# What a Nanobody Needs to Hold RraB: A Walk Through One Design Series

Our target is the ribonuclease E inhibitor RraB from the bacterium Thalassotalea euphylliae, possibly one domain of it. The binder is a nanobody of 117 residues, and both chains are numbered sequentially.

Target sequence: MSFPNDETGNVLQEMQQAGIELNEMHDVVFFQLFEQKAQAEQLVAHLQAVAPDMVVELHPDETPNVWDVDCTVRMVPSYEGIVAQEAEFEQLAAKFSGYNDGWGIEA

Starting design: QVQLVESGGGLVQSGDSLRLSCTASGRTLLFLGMGWYRQAPGKRRELVADINLAGKTNYADSVKGRFTISRDNTKDTVYLQMNSLKPEDTAVYYCNAIRPITRRRYWGKGTQVTVSS

Computed backbone of the complex, before any changes:
């Protein structure tokens, strides 16, 4: 019923209160930012090799010279699952000099 | 990628009504909030109204009772019904949406509303 009182937990609680069924599978998008396109391409290539079923989209950010890598994971968006997935992407992005930029659930 | 597209602006007379709409396209996310901001020449962009995922609304004092915000989560669309328009409402109106983490804001390009006396 209740979620931890942190940023992720508060978001999940707000979604639950709005009637979103969080016990079901959702397409969860995890965002990463890169300041060089070649670095973003390295993450995409890595994910194509180790997670070929993952939907990955590379596109320019609204900020000039910034590139987004959007990674969609089909999962039950539990607190623990979201936190674990964020931690994995943080490490992967860092290997190619990128940064996590949050997550969202596809509507 | 997320893109917000506004529509419904125009030139109207004082006392008229307009309805603005804004739809997210490209990537459609469950946004924590959507809203409308406006900016008149020489002024800062200011909040007009917002609405969260659960439908809770918030309005600037200057528009309370005249404007109504509503949201269709199934279409990632937010609406602003503007009644009893005044010349002071003249501005570019911008759509805004907030994703869960990191609460990054997405902005539309704006739609002009001009209210003549």
């Amino acid at each position: 019923m209740s979620f931890p009182n942190d940023e992720t937990g508060n978001v999940l609680q707000e979604m639950q209160q709005a009637g979103i069924e969080l016990n079901e599978m959702h397409d969860v998008v995890f965002f990463q930012l890169f300041e060089q396109k070649a670095q973003a391409e390295q993450l995409v290539a890595h994910l194509q090799a180790v997670a070929p079923d993952m939907v990955v989209e590379l596109h320019p950010d609204e900020t000039p010279n910034v590139w987004d890598v959007d990674c969609t994971v089909r999962m039950v968006p539990s607190y623990e699952g979201i936190v674990a997935q964020e931690a994995e992407f943080e490490q992967l992005a860092a290997k190619f000099s990128g940064y996590n930029d949050g997550w969202g659930i596809e509507a | 990628q997320v893109q917000l597209v506004e529509s419904g602006g125009g030139l109207v007379q004082s006392g008229d009504s307009l309805r603005l709409s804004c739809t997210a396209s490209g990537r459609t996310l469950l946004f924590l909030g959507m809203g409308w901001y406006r900016q008149a020449p020489g002024k800062r962009r200011e909040l007009v109204a917002d609405i969260n995922l659960a439908g809770k609304t918030n309005y600037a004092d200057s528009v309370k009772g005249r404007f109504t915000i509503s949201r269709d989560n199934t279409k990632d669309t937010v609406y602003l019904q503007m009644n009893s328009l005044k010349p002071e409402d003249t501005a570019v109106y911008y759509c805004n949406a907030i994703r869960p983490i990191t609460r990054r804001r997405y902005w539309g390009k704006g739609t002009q509303v001009t209210v003549s006396s």

Structures and rankings alike come from computation here; nothing about binding has been measured.

In the predicted complex, the starting design leans on the target with its first and third binding loops, CDR1 and CDR3, while CDR2 adds a smaller contact. The target's surface mixes oily patches with many acidic residues. In CDR1, the binder's Arg27 forms salt bridges with the target's Glu57, Asp70 and Glu106, and Leu30 packs on its Ile20. In CDR2, Leu53 rests on the target's Met15 and Ala18. In CDR3, Arg99 pairs with the target's Asp101, Pro100 and Ile101 cover nonpolar surface that includes Val11 and Trp103, and Arg104 faces Asp61, Asp68 and Asp101.

Each design below is compared with the reference, meaning the best design so far.

## Design 1: Leu30→Ile

The mutation sits in CDR1. Leu30 packs on the target's Ile20, and its backbone pairs with that of the target's Ile105.

This design ranks better and becomes the reference. Ile30 keeps the backbone pairing and now packs on the target's Met15, Ile20, Ile105 and Ala107. A plausible reason is that the nonpolar side chain finds more nonpolar surface to cover.

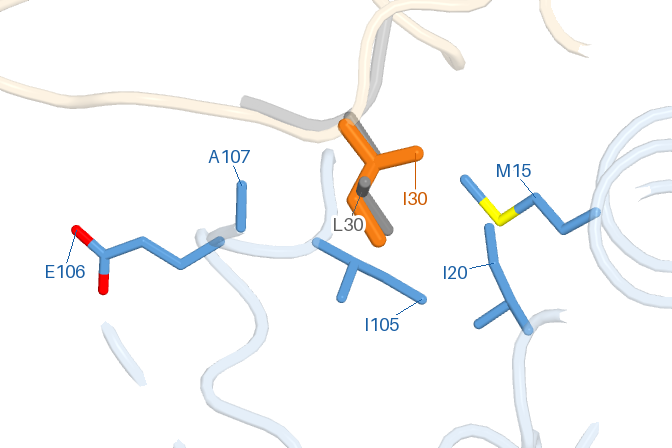
Close-up of Leu30→Ile, with the old side chain in gray, the new one in orange and the target's Met15, Ile20, Ile105, Glu106 and Ala107 in blue. Only one of the repeated predictions is pictured each time, with dashes for its possible hydrogen bonds; the text follows the consensus of the predictions, so the two can differ.

## Design 2: Asn52→Gln

We move to CDR2, where Asn52 makes no steady contact with the target. Gln is also polar and uncharged, only longer.

The ranking is about the same, so the reference stays. Gln52 merely grazes the target's Glu14. With so little contact before or after, a small effect is what one would expect.

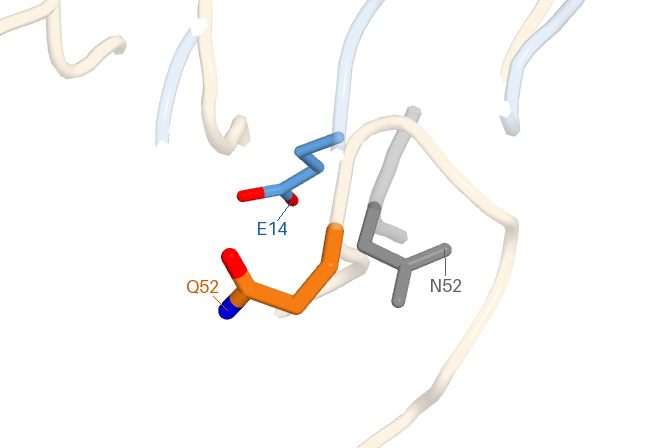
Close-up of Asn52→Gln beside the target's Glu14.

## Design 3: Thr28→Leu + Pro100→Ile + Ile101→Asn + Arg104→Trp

Four mutations arrive together. In CDR1, Thr28 packs on the target's Ala107 and pairs with it backbone to backbone. In CDR3, Pro100 packs on the target's Val11, Met15 and Gly104. Ile101 packs on Glu7, Val11, Gly102 and Trp103, with backbone pairing to Trp103. Arg104 forms salt bridges with Asp61 and Asp101.

This one ranks far worse, and the reference is unchanged. The model finds no reliable placement for the variant, so its new contacts cannot be read. Trading Arg104 for an uncharged Trp beside acidic residues may contribute, but the four changes cannot be separated.

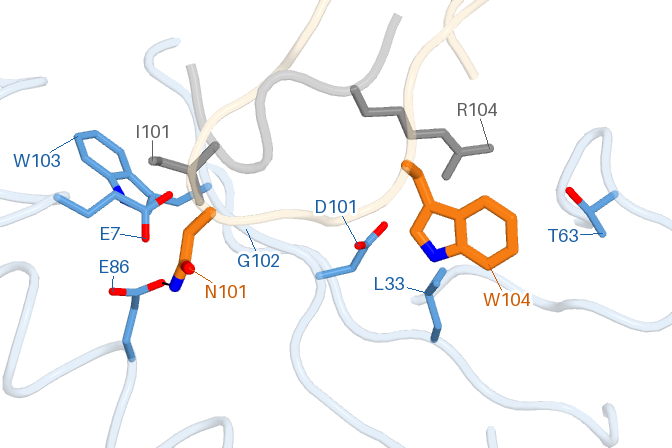
Close-up of Ile101→Asn and Arg104→Trp, with target residues including Glu7, Glu86, Asp101, Gly102 and Trp103.

## Design 4: Thr28→Val + Thr102→Met + Arg104→Lys + Tyr106→Glu

Thr28 again pairs with the backbone of the target's Ala107 and packs on it. Thr102 lightly touches Glu7, Asp101 and Gly102, Arg104 bridges to Asp61 and Asp101, and Tyr106, at the end of CDR3, brushes Phe31.

The design ranks far worse and is set aside. Val28 keeps its backbone pairing, Met102 packs on the target's Asp101 and has a backbone hydrogen bond to Glu7, and Lys104 keeps the salt bridge to Asp61. Glu106, however, places a negative charge near the target's Glu62. That repulsion is a possible cause, though the set does not isolate it.

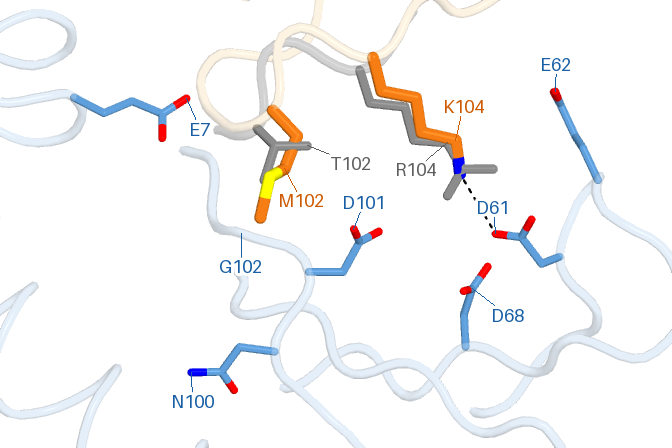
Close-up of Arg104→Lys and Thr102→Met, with target residues including Glu7, Asp61, Glu62, Asp68 and Asp101.

## Design 5: Arg104→Lys

Here one of those mutations stands alone. In the reference, Arg104 forms salt bridges with the target's Asp61 and Asp101.

It ranks better and is carried forward as the new reference. Lys104 holds Asp61 and exchanges Asp101 for Glu62. Keeping a positive charge suits this acidic patch, but that only explains why Lys is accepted; the contacts do not show why it should improve on Arg.

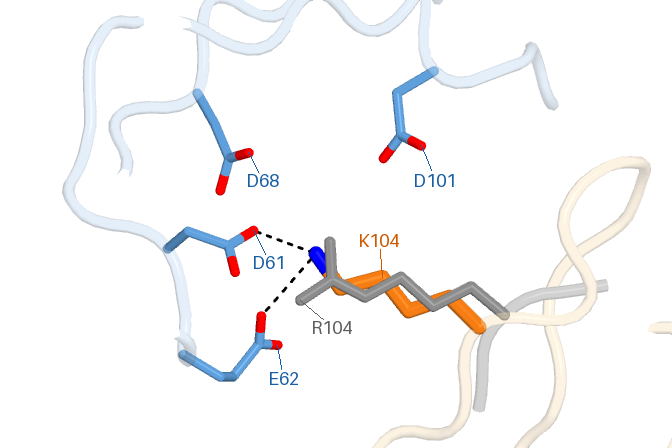
Close-up of Arg104→Lys, with the target's Asp61, Glu62, Asp68 and Asp101.

## Design 6: Leu32→Pro + Pro100→Ala + Ile101→Arg + Thr102→Ser

In CDR1, Leu32 just grazes the target's Glu14. In CDR3, Pro100 packs on Val11, Ile101 covers Glu7, Val11, Gly102 and Trp103, and Thr102 packs on Asp101.

The combination ranks better, and all four mutations enter the reference. Pro32 now packs on the target's Val11. Ala100 packs on Val11 and Trp103 and pairs with the backbone of Trp103. Arg101 forms a salt bridge with Glu86, packs on Glu7 and Trp103, and makes backbone hydrogen bonds to Glu7 and Gly102. Ser102 hydrogen-bonds to Asp101. The new charge pair and polar contacts probably help, but no single mutation can take the credit.

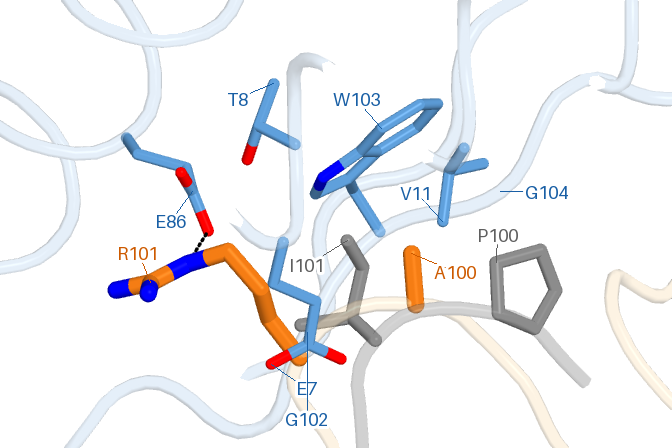
Close-up of Ile101→Arg and Pro100→Ala, with target residues including Glu7, Val11, Glu86, Gly102 and Trp103.

## Design 7: Leu29→Tyr + Pro32→Met + Arg99→His + Ala100→Lys

Leu29 packs on the target's Phe31 and Glu106, and Pro32 on Val11. Arg99 packs on Phe31, forms a salt bridge with Asp101 and hydrogen-bonds to that residue's backbone. Ala100 packs on Val11 and Trp103 and pairs with the Trp103 backbone.

This design ranks far worse, leaving the reference in place. Its predicted pose is too uncertain to yield contacts. One candidate cause is Lys100, which would bring a charge to a spot where small Ala meets nonpolar surface; the other three changes are equally open to suspicion.

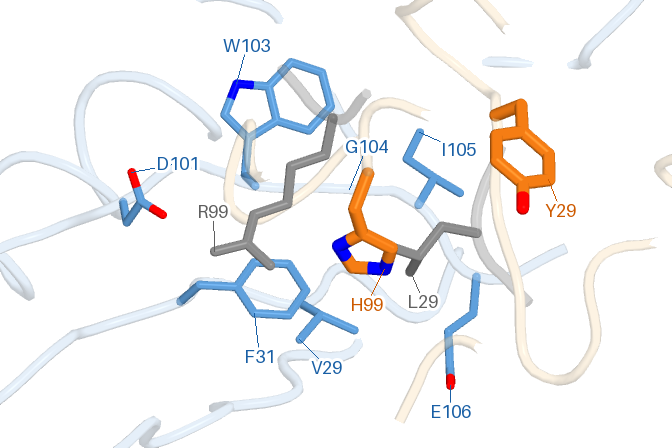
Close-up of Leu29→Tyr and Arg99→His, with the variant laid onto the earlier design's pose and target residues including Phe31, Asp101, Trp103 and Glu106.

## Design 8: Arg99→Tyr

Now position 99 is tested by itself. Arg99 packs on the target's Phe31 and holds Asp101 through a salt bridge and a hydrogen bond to its backbone.

The swap ranks far worse, and the reference keeps its Arg. Tyr99 still packs on Phe31, but both links to Asp101 are gone. Losing that charge pair may be part of the explanation, although the contacts do not prove it is the whole of it.

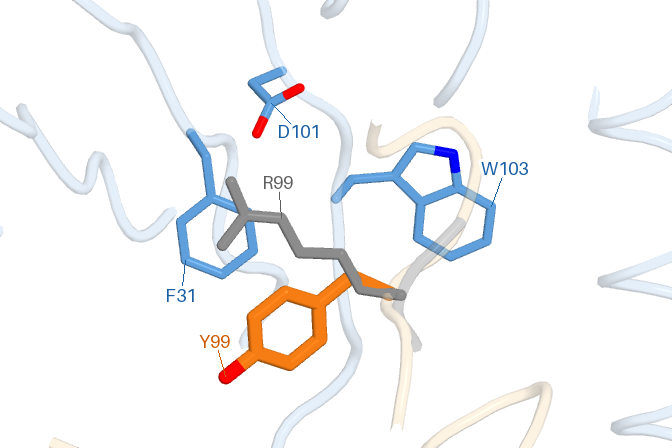
Close-up of Arg99→Tyr, with the target's Phe31, Asp101 and Trp103.

## Design 9: Thr28→Asp

Back in CDR1, Thr28 meets the target through backbone pairing with Ala107.

The ranking is about the same, and the reference stands. Asp28 preserves the pairing. Since the backbone makes this contact, the side chain plausibly matters little here, even when it gains a negative charge.

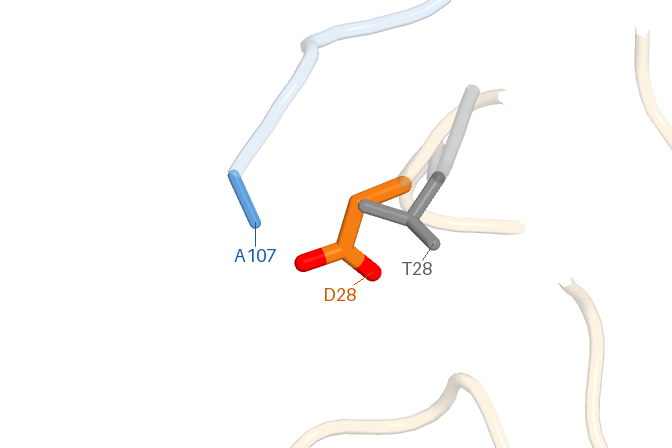
Close-up of Thr28→Asp beside the target's Ala107.

## Design 10: Arg105→Asp

Arg105, late in CDR3, only skims the target's Glu62. The mutation reverses its charge.

Again the design ranks about the same, with no change of reference. Asp105 has no steady contact with the target, which fits a position at the margin of the interface.

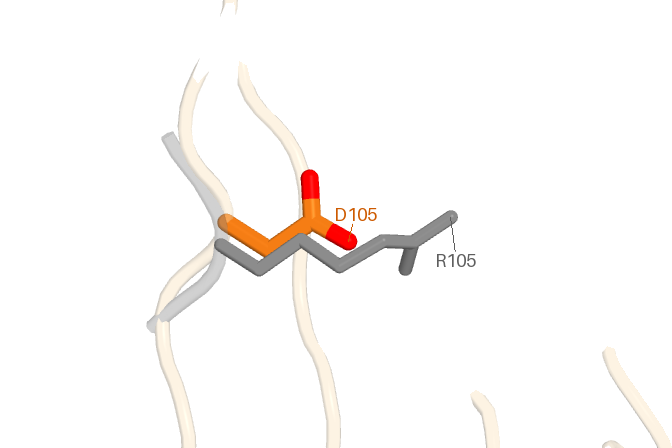
Close-up of Arg105→Asp, with no target residue close enough to be drawn.

## Design 11: Arg99→Asp

Position 99 returns, with the same starting contacts: packing on the target's Phe31, plus the salt bridge and hydrogen bond to Asp101.

This charge reversal ranks far worse and is not kept. The variant has no dependable predicted pose. A negative side chain would be expected to repel the target's Asp101 where Arg attracts it.

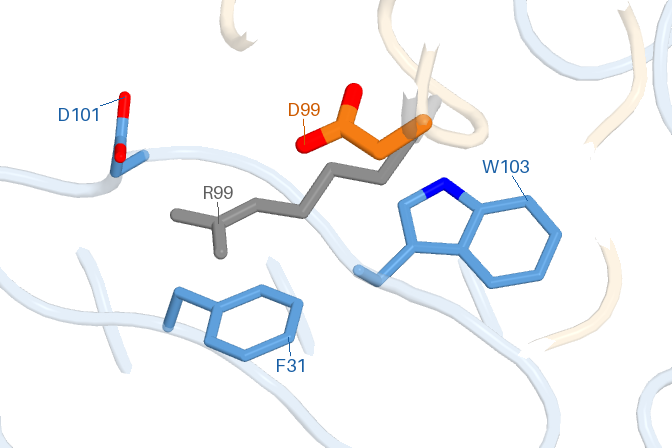
Close-up of Arg99→Asp, with the target's Phe31, Asp101 and Trp103.

## Design 12: Ile30→Tyr + Arg99→Phe + Ala100→Val + Arg101→Lys

Ile30 packs on the target's Met15, Ile20, Ile105 and Ala107, with backbone pairing to Ile105. Arg99 holds Phe31 and Asp101. Ala100 packs on Val11 and Trp103, and Arg101 bridges to Glu86 while touching Glu7, Gly102 and Trp103.

The set ranks far worse; the reference remains. Tyr30 loses Met15 but gains Glu106, Val100 adds contact with Glu7, and Lys101 keeps the salt bridge to Glu86. Phe99 retains only Phe31. The missing charge pair with Asp101 is a reasonable suspect, not an isolated cause.

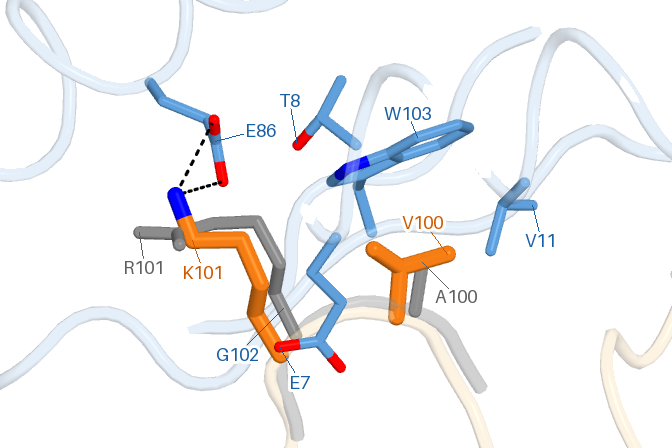
Close-up of Arg101→Lys and Ala100→Val, with target residues including Glu7, Val11, Glu86, Gly102 and Trp103.

## Design 13: Arg101→Lys

One member of that set is now examined alone. Arg101 has its salt bridge to the target's Glu86, packing on Glu7, Glu86 and Trp103, and backbone hydrogen bonds to Glu7 and Gly102.

It ranks about the same, so the reference is retained. Lys101 keeps the salt bridge and both backbone links, while losing the packing on Glu86 and Trp103. Conserved charge is a likely reason the change is tolerated.

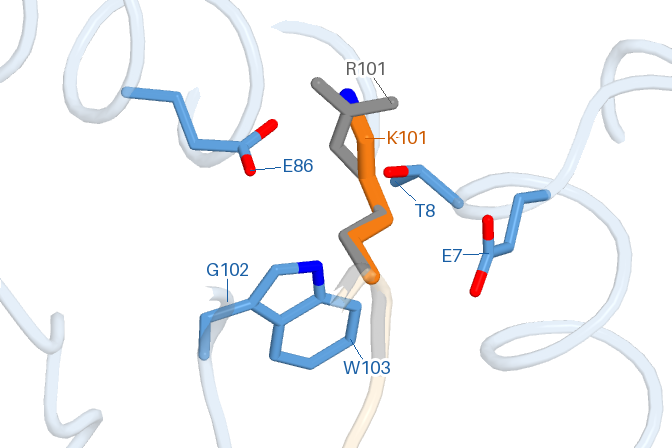
Close-up of Arg101→Lys, with target residues including Glu7, Glu86, Gly102 and Trp103.

## Design 14: Arg101→Thr

The same Arg101, with the same contacts, gives way to a shorter, uncharged residue.

Once more the ranking is about the same and the reference holds. Thr101 replaces the salt bridge with a hydrogen bond to the target's Glu86, still packs on Glu7 and Trp103, and keeps both backbone links. Charge therefore seems dispensable here, perhaps because a polar side chain can still satisfy Glu86.

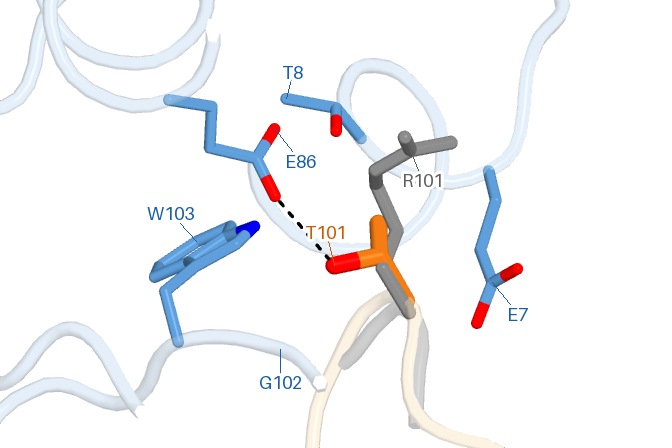
Close-up of Arg101→Thr, with target residues including Glu7, Glu86, Gly102 and Trp103.

## Design 15: Ile30→Phe

In CDR1, Ile30 packs on the target's Met15, Ile20, Ile105 and Ala107 and pairs with the Ile105 backbone.

The larger aromatic residue ranks about the same, and Ile stays in the reference. Phe30 gives up Met15, gains Glu106 and keeps the pairing. Both side chains are nonpolar, which probably accounts for the near tie.

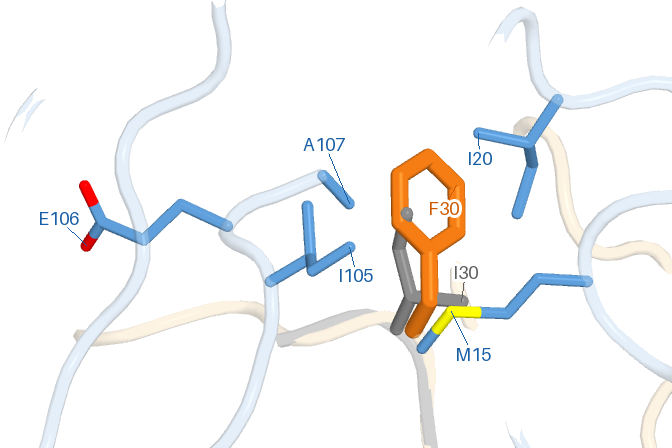
Close-up of Ile30→Phe, with target residues including Met15, Ile20, Ile105 and Ala107.

## Design 16: Arg99→Ala + Ala100→Val + Arg101→Thr + Ser102→Leu

These four neighbors span the heart of CDR3. Arg99 holds the target's Phe31 and Asp101, Ala100 packs on Val11 and Trp103, Arg101 engages Glu7 and Glu86, and Ser102 packs on Asp101 and hydrogen-bonds to it.

The design ranks far worse and goes no further. Ala99 barely reaches Trp103, Val100 keeps its contacts, and Thr101 touches the target only lightly. Leu102 has a backbone hydrogen bond to Glu7 but none to Asp101. Lys104 does pick up a salt bridge with Asp101. Losing polar partners for Asp101 at both 99 and 102 may weaken the predicted interface, though the shares cannot be divided.

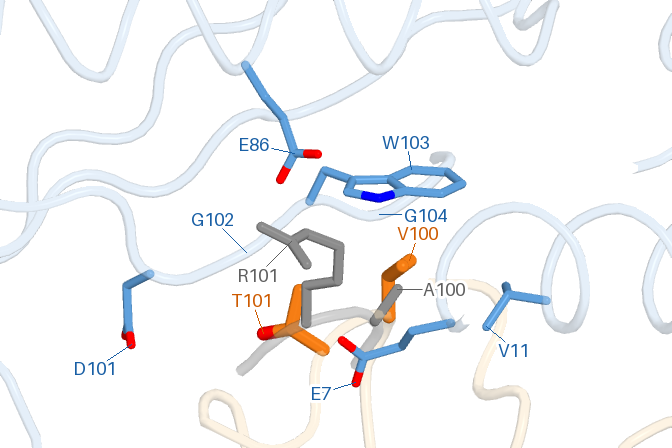
Close-up of Arg101→Thr and Ala100→Val, with target residues including Glu7, Val11, Glu86, Asp101 and Trp103.

## Design 17: Leu29→Lys + Ala54→His + Ala100→Asp + Ser102→Tyr

Leu29 packs on the target's Phe31 and Glu106. Ala54, in CDR2, lightly touches Glu14 and Gln17. Ala100 packs on Val11 and Trp103, and Ser102 hydrogen-bonds to Asp101.

It ranks far worse, and the reference is untouched. No trustworthy pose emerges, so contacts cannot explain the result. Placing charged Asp100 against nonpolar surface is one plausible problem among four changes.

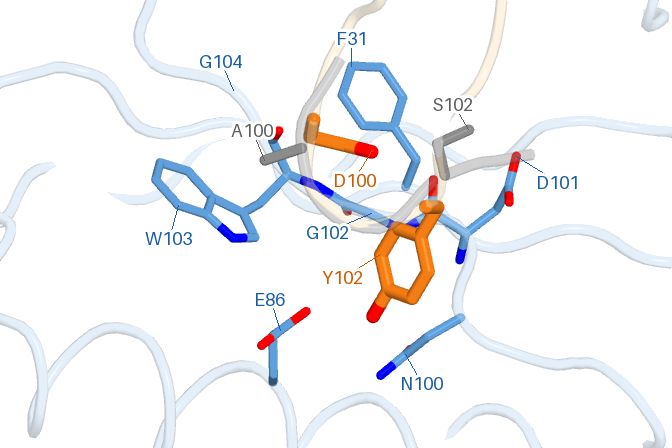
Close-up of Ser102→Tyr and Ala100→Asp, with the variant laid onto the earlier design's pose and target residues including Glu86, Asp101, Gly102 and Trp103.

## Design 18: Ile30→Thr + Asn52→Met + Arg99→Ile + Tyr106→Pro

Ile30 has its nonpolar contacts and backbone pairing, Asn52 packs on the target's Glu14, Arg99 holds Phe31 and Asp101, and Tyr106 grazes Phe31.

This combination ranks about the same, and the reference is kept. Thr30 retains Met15, Ile20 and the pairing with Ile105; Met52 still packs on Glu14; Pro106 has no steady contact. Ile99 packs on Phe31 without any link to Asp101, so losing the Arg salt bridge is not always costly. Contacts gained elsewhere, such as Arg27 on Phe31, may compensate, but the contacts do not settle it.

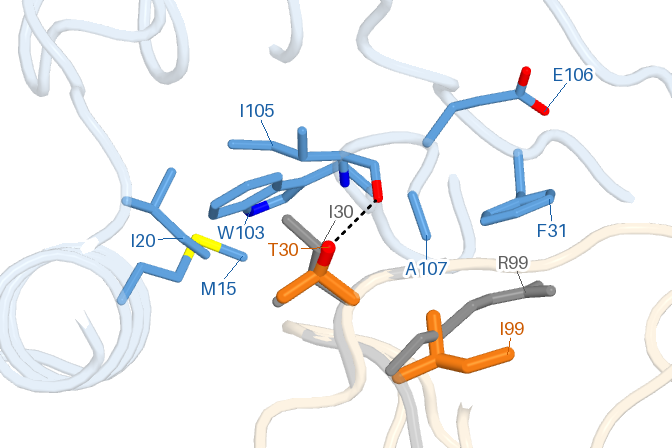
Close-up of Ile30→Thr and Arg99→Ile, with target residues including Met15, Ile20, Phe31, Trp103 and Ile105.

## The design that stands

The overall best is Design 6, which ranks far better than the start. It carries Leu30→Ile + Leu32→Pro + Pro100→Ala + Ile101→Arg + Thr102→Ser + Arg104→Lys.

Final design: QVQLVESGGGLVQSGDSLRLSCTASGRTLIFPGMGWYRQAPGKRRELVADINLAGKTNYADSVKGRFTISRDNTKDTVYLQMNSLKPEDTAVYYCNAIRARSRKRYWGKGTQVTVSS

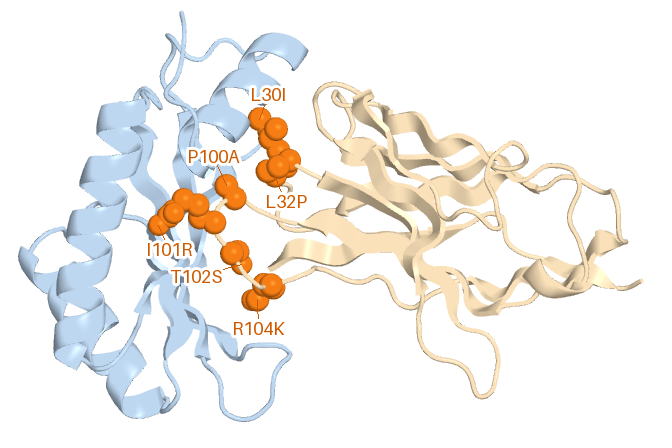
The whole final complex, with the target in pale blue, the binder in pale orange and the side chains that differ from the start as orange spheres.

## What this target wants from a binder

The predictions favor a binder that matches positive charge to the target's acidic residues and nonpolar side chains to its oily patches. Arg27, never varied here, sits among Glu57, Asp70 and Glu106 and looks worth keeping. At 104, Lys ranks better than Arg in the direct comparison, facing Asp61 and its acidic neighbors.

Position 99 is the most sensitive one tested alone. Arg is the safest choice: Tyr and Asp each rank far worse. Yet Ile holds its ground in company with three other mutations, so Arg is favored rather than strictly required.

At 30, a nonpolar side chain serves well: Ile ranks better than Leu, and Phe about equals Ile. Thr is tolerated in a combination. Leu29 also covers nonpolar surface, and both sets that replace it rank far worse, though neither isolates it.

Small residues at 100 and 102, Ala and Ser, belong to the best design. Sets that put Val, Lys or Asp at 100, or Leu or Tyr at 102, rank far worse, but always alongside other changes. The evidence there is suggestive, as it is for Pro32.

Position 101 is forgiving: Arg, Lys and Thr rank about the same, and all three keep a polar link to Glu86 and the backbone links to Glu7 and Gly102. Positions 28, 52 and 105 also tolerate the single swaps tested, so they offer freedom more than gain.

What to avoid, on these predictions, is a negative charge facing Asp101, and sweeping changes through CDR3 that disturb several contacts at once.